Interviewer: The site on this target, the DNA-binding protein HU-alpha from Vibrio, mixes charged, polar and oily side chains across strands, loops and helices. How does a small protein cover such a surface, when every polar group it buries gives up contact with water?

The target sequence is: MAVFNIRYLDKERNTLKSETVYMRSLAAAKASATTHATENTFKIEISDVVDKPLTFRYATGKWDEEEKPTLEQGKEMNRKELVDHIAEEVDITKKEADAALKAIIEGITTTLADGDDVTLVDFGTFKITHRAAREGRNPKTGEPLQIAASKSPTFKAGKKLKEALNP

The starting design, an 84-residue minibinder, is: GVKTIEVDLERLTEEEKRRLVRILQEMLEGEVERRITFKSPNREPFSLIPELLRVLRRDSPEAALREFREWQRRYRRRVRRRRQ

Designer: We can approach that by comparing variants, each against the best design so far, which I call the parent. All structures and binding outcomes here come from a prediction model, not from measurement.

Interviewer: Does phenylalanine in place of the binder's Glu33 impair binding?

Designer: Yes, predicted binding is impaired. The edit trades a negative charge in a loop for an aromatic ring. Neither parent nor variant has a reliable placement on the target, so no particular contact can be blamed.

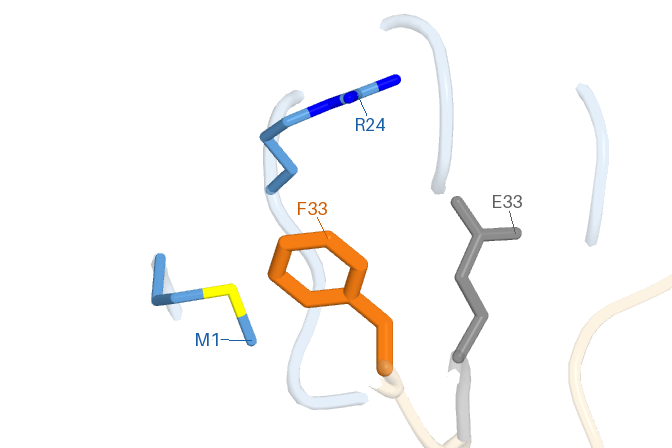
Phenylalanine (orange) in place of binder Glu33 (gray), with target Met1 and Arg24 in blue and the parent laid onto the variant's pose. Here and below, any dashes link polar atoms that lie close in one sampled model; the description keeps to bonds found in a majority of the models.

Interviewer: Say what methionine in place of Glu33 does to the interaction.

Designer: It loosens the modelled interaction, and the pose is still uncertain. Both a rigid and a flexible hydrophobic residue lose to glutamate, which suggests this loop position prefers charge or polarity.

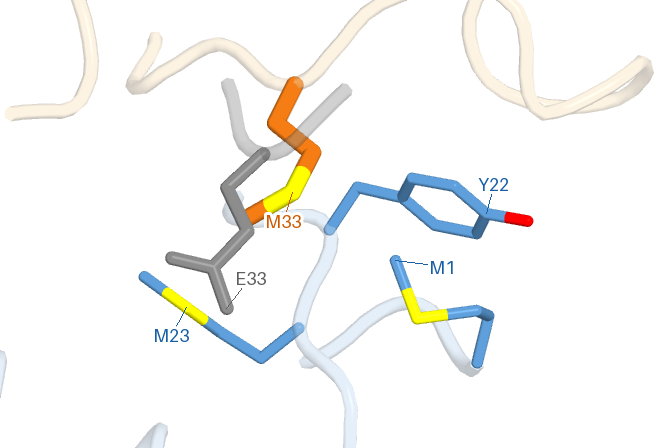
Methionine in place of binder Glu33, with target Met1, Tyr22 and Met23 and the parent laid onto the variant's pose.

Interviewer: Does tyrosine in place of Arg35 make the association less stable?

Designer: Yes, it is predicted to be less stable. The binder's second strand gives up a long, positively charged side chain for a neutral ring. Without a trustworthy pose, I cannot say which difference matters.

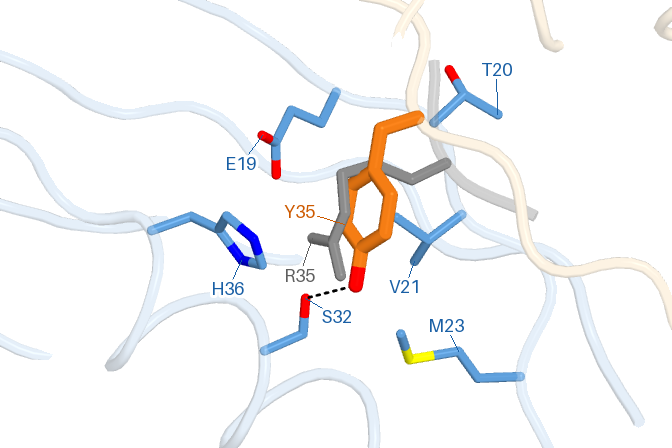
Tyrosine in place of binder Arg35, with target residues including Glu19, Val21 and His36.

Interviewer: Would you expect histidine in place of Phe38 to help the binder engage?

Designer: No, I would expect it to hinder engagement. Histidine puts a smaller, more polar ring on that same strand. Lost hydrophobic surface may be the cause, though the docking is too doubtful to show it.

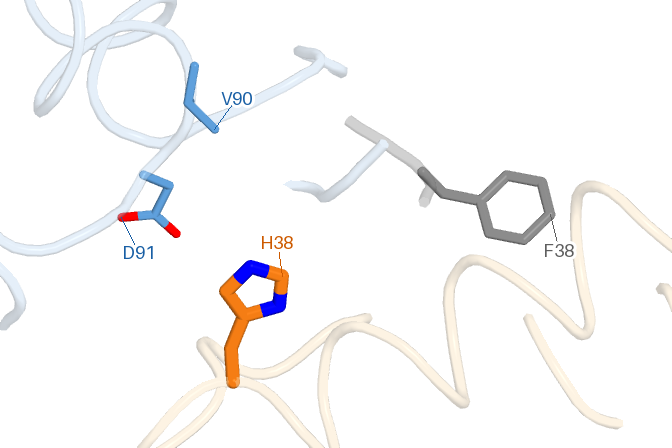
Histidine in place of binder Phe38, with target Val90 and Asp91 and the parent laid onto the variant's pose.

Interviewer: Does glycine in place of Leu53 impair binding?

Designer: Yes, computed binding suffers, again with no dependable pose. Glycine removes the side chain and makes the backbone more flexible, which could destabilize the binder's second helix. The starting design remains the parent.

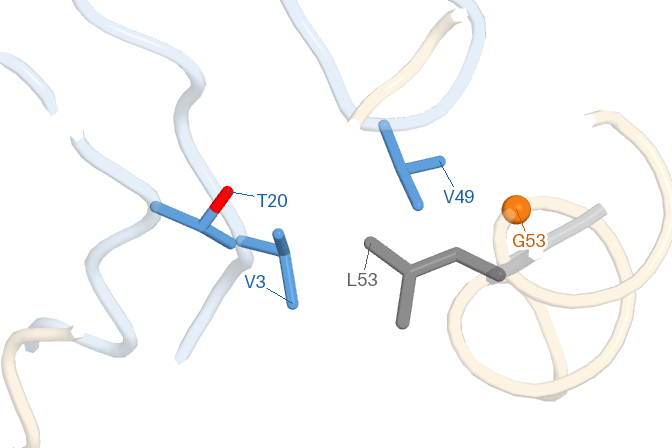
Glycine in place of binder Leu53, with target Val3, Thr20 and Val49.

Interviewer: What does glycine in place of Asn42 do to the interaction?

Designer: It tightens the predicted interaction. The binder now takes a defined position, with the backbone of its Gly42 hydrogen bonding to target Ser18. This residue sits in a loop, where glycine's wide range of backbone angles may let the chain turn toward the target. The variant becomes the parent.

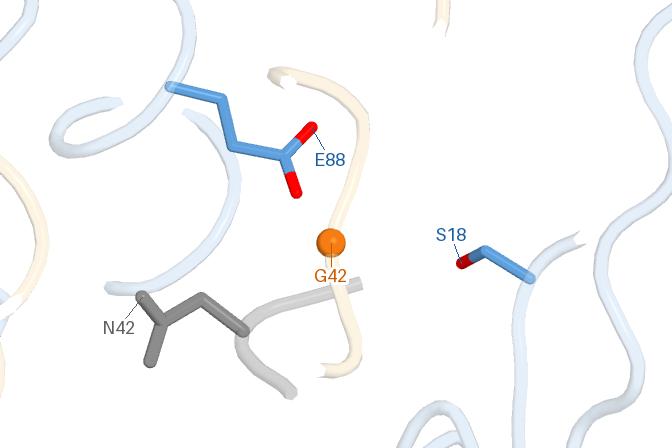
Glycine in place of binder Asn42, with target Ser18 and Glu88 and the previous parent laid onto the new pose.

Interviewer: Does tyrosine in place of Ile36 make the association less stable?

Designer: Yes, far less stable in the model. In the parent, Ile36 on the second strand forms a backbone-to-backbone hydrogen bond with target Thr20, whereas the variant has no clear placement. Tyrosine has the same backbone groups, so I infer that its larger side chain fits poorly where compact, branched isoleucine supports the strand pairing.

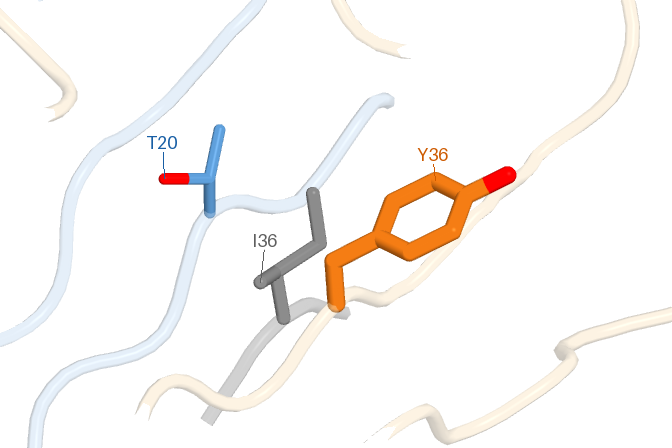
Tyrosine in place of binder Ile36, with target Thr20.

Interviewer: Would histidine in place of Ile49 help the binder engage?

Designer: No, it is predicted to hinder engagement severely. Ile49, on the binder's second helix, rests against target Thr20, and with histidine the docking becomes unreliable. Threonine offers a methyl group for nonpolar contact, which isoleucine probably suits better than a polar ring does.

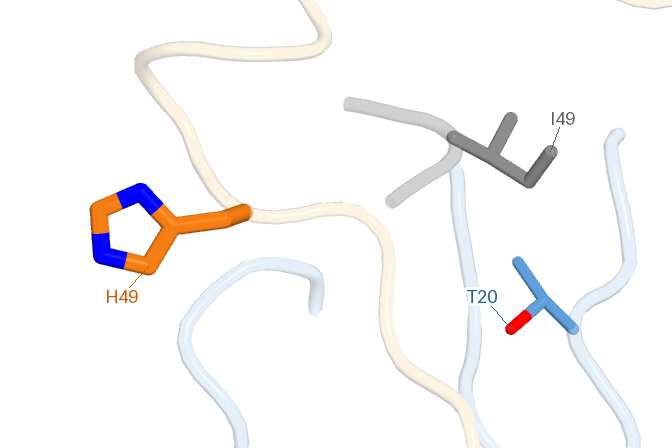
Histidine in place of binder Ile49, with target Thr20 and the variant laid onto the parent's pose.

Interviewer: Does tyrosine in place of Arg34 impair binding?

Designer: No, it improves predicted binding. Both residues make the same backbone hydrogen bond from the second strand to target Tyr22, and elsewhere binder Arg81 loses contact with target Thr93, so the contacts do not explain the gain. Tyrosine's preference for strands may contribute. This edit is carried forward with Gly42.

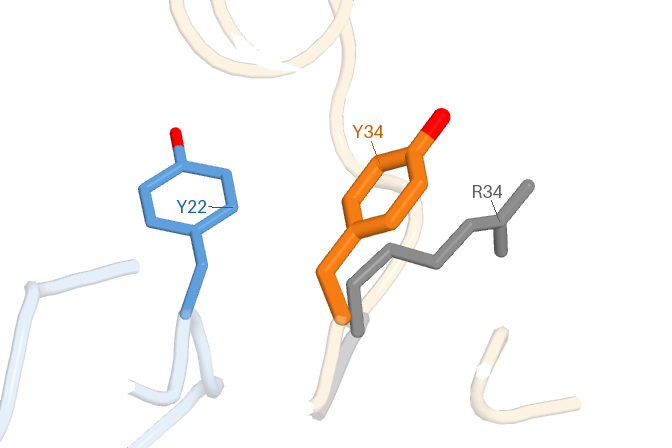
Tyrosine in place of binder Arg34, with target Tyr22.

Interviewer: Say what leucine in place of Arg35 does to the interaction.

Designer: It loosens the modelled interaction greatly. In the parent, Arg35 lies against target Glu19, Val21 and His36, forming a salt bridge with the glutamate and a hydrogen bond with the histidine. Leucine could supply nonpolar contact but neither polar bond, which may be why the variant finds no convincing pose.

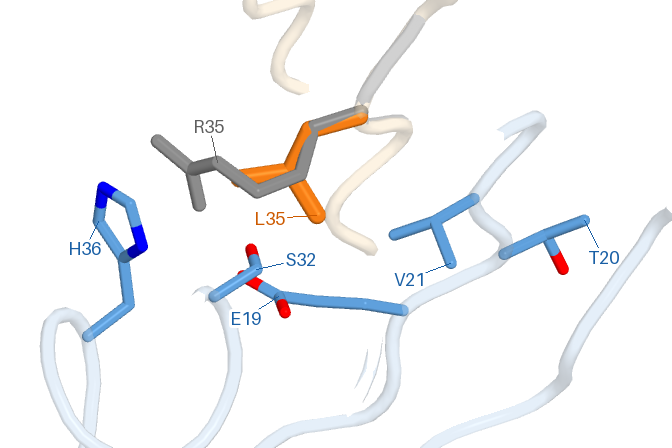
Leucine in place of binder Arg35, with target Glu19, Val21 and His36 and the variant laid onto the parent's pose.

Interviewer: Does isoleucine in place of Pro61 make the association less stable?

Designer: Yes, predicted stability falls. Neither residue keeps a consistent contact with the target from this spot in the third helix, yet the pose shifts. Binder Val2 leaves target Met23, and binder Gly42 loses its bond to target Ser18. Binder Arg43 also moves away from the like charge of target Arg7, apparently without making up the loss. The effect seems indirect, perhaps because proline helps set the start of its helix.

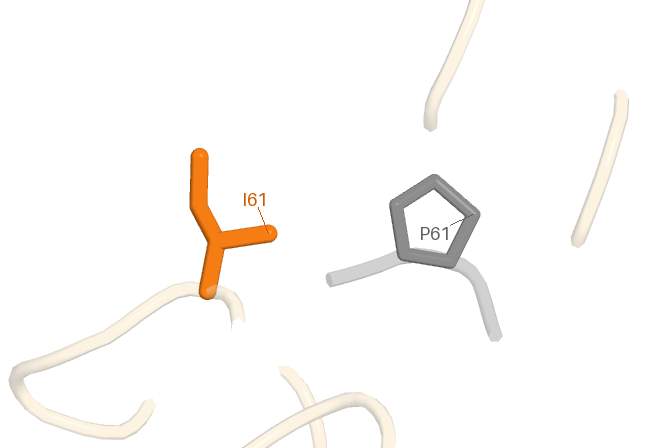
Isoleucine in place of binder Pro61, with the parent laid onto the variant's pose and no target residue near enough to draw.

Interviewer: Would you expect glutamine in place of Arg35 to help engagement?

Designer: No, I would expect it to hinder engagement badly, and the pose becomes uncertain. Glutamine can hydrogen bond, and it removes a positive charge near target Lys17, but it cannot form the salt bridge to target Glu19. With tyrosine, leucine and glutamine all losing, arginine's charge and reach look important.

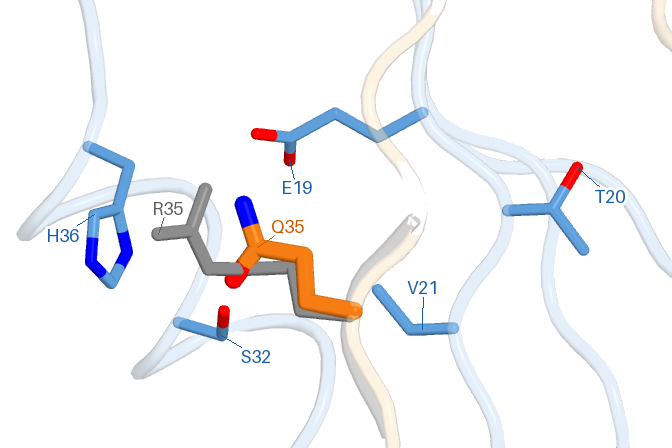
Glutamine in place of binder Arg35, with target Glu19, Val21 and His36 and the variant laid onto the parent's pose.

Interviewer: Does alanine in place of Pro50 impair binding?

Designer: No, it improves predicted binding by a wide margin. Proline sits against target Val49, while alanine only grazes it, and elsewhere binder Gly30 gains a backbone hydrogen bond to target Tyr22. Since local contact shrinks, the benefit may come through the binder's own fold. Position 50 lies in the second helix, where alanine supplies the backbone amide hydrogen that proline lacks. Ala50 joins Tyr34 and Gly42 in the parent.

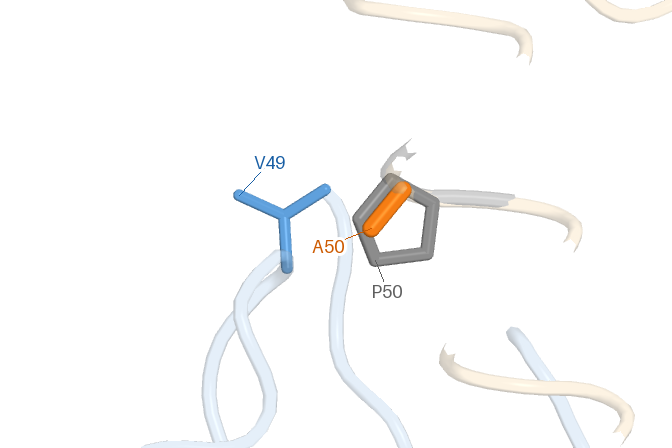
Alanine in place of binder Pro50, with target Val49 and the previous parent laid onto the new pose.

Interviewer: What does threonine in place of Phe38 do to the interaction?

Designer: It loosens the computed interaction sharply. Phenylalanine covers target Ser18, Glu19 and Thr20 while its backbone pairs with that of Ser18. Threonine keeps the pairing and adds a hydrogen bond to the same serine's backbone, but the packing disappears, and binder Pro41 parts from target Thr15. The ring's broad surface seems worth more than the extra bond, which also fits the histidine result.

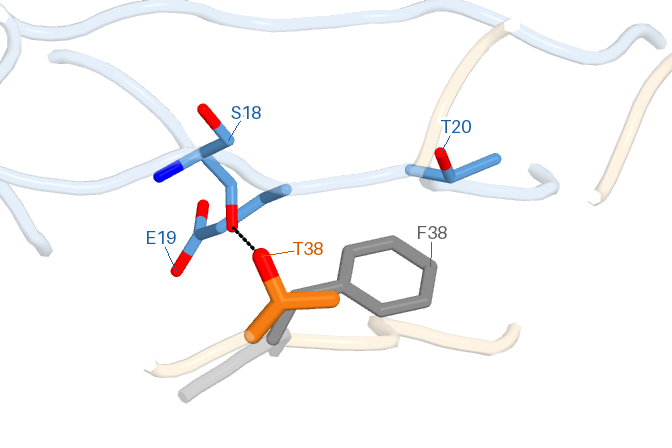
Threonine in place of binder Phe38, with target Ser18, Glu19 and Thr20.

Interviewer: Does asparagine in place of Phe46 make the association less stable?

Designer: Yes, it is predicted to be much less stable. From the second helix, phenylalanine spans target Asn5, Arg7 and Ser18. Asparagine retains only Asn5 of those, and touches and hydrogen bonds to target Asp51. Binder Ala50 settles against target Val49, but binder Phe38 loses its packing with target Ser18 and Thr20, and binder Gly42 its bond to Ser18. The ring probably holds neighboring contacts in position as well as making its own.

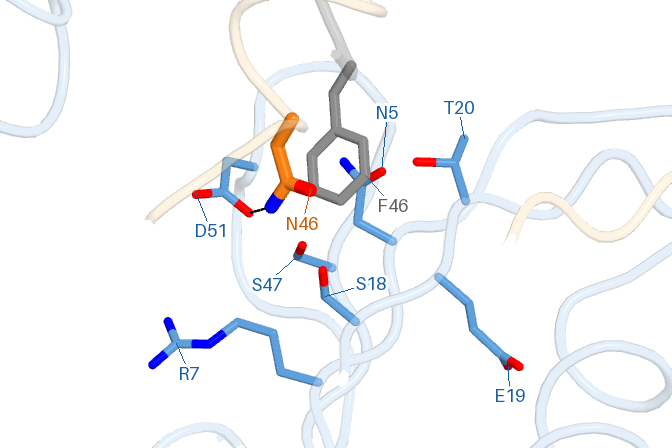
Asparagine in place of binder Phe46, with target residues including Asn5, Arg7, Ser18 and Asp51.

Interviewer: Which design comes out best overall?

Designer: The one with tyrosine in place of Arg34, glycine in place of Asn42 and alanine in place of Pro50. It ranks far above the start, and its interface is predicted with confidence.

Its sequence is: GVKTIEVDLERLTEEEKRRLVRILQEMLEGEVEYRITFKSPGREPFSLIAELLRVLRRDSPEAALREFREWQRRYRRRVRRRRQ

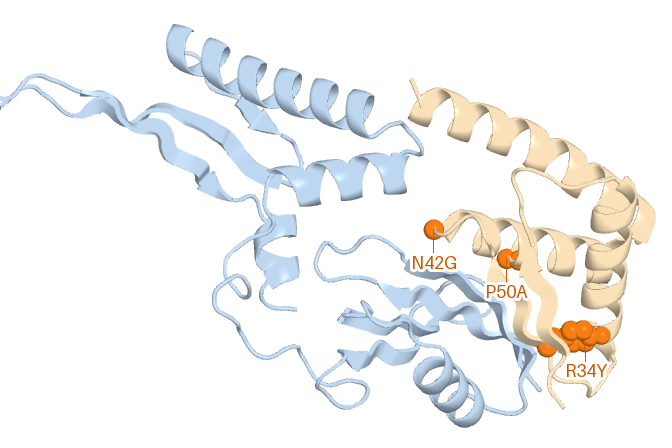
The whole final complex, with the target pale blue, the binder pale orange and the side chains that differ from the start as orange spheres.

Interviewer: So what does this target want from a binder?

Designer: The predictions favor a strand paired with the target's own, with the backbones of binder Tyr34, Ile36 and Phe38 bonding to target Tyr22, Thr20 and Ser18 respectively. Along that binder strand, they favor tyrosine at 34, a compact branched side chain at 36, a nonpolar ring at 38, and arginine at 35 to reach target Glu19 and His36. Beside it, the second helix does best with an aromatic ring at 46 and an aliphatic side chain at 49.

Complementary charges surround this core. Binder Glu33 pairs with target Arg24, which may explain why its hydrophobic replacements lose. Binder Arg43 bridges to target Glu45 and Asp51, and binder Arg78 and Arg82 to target Asp91, though no variant tests those three arginines.

The predictions also favor matching each residue to the binder's local backbone: glycine in the loop at 42 but not in the helix at 53, and proline at 61 but alanine at 50. They argue against removing the charges at 33 and 35, putting a bulky ring at 36, or trading the hydrophobic side chains at 38, 46 and 49 for polar ones, even when the trade adds a hydrogen bond.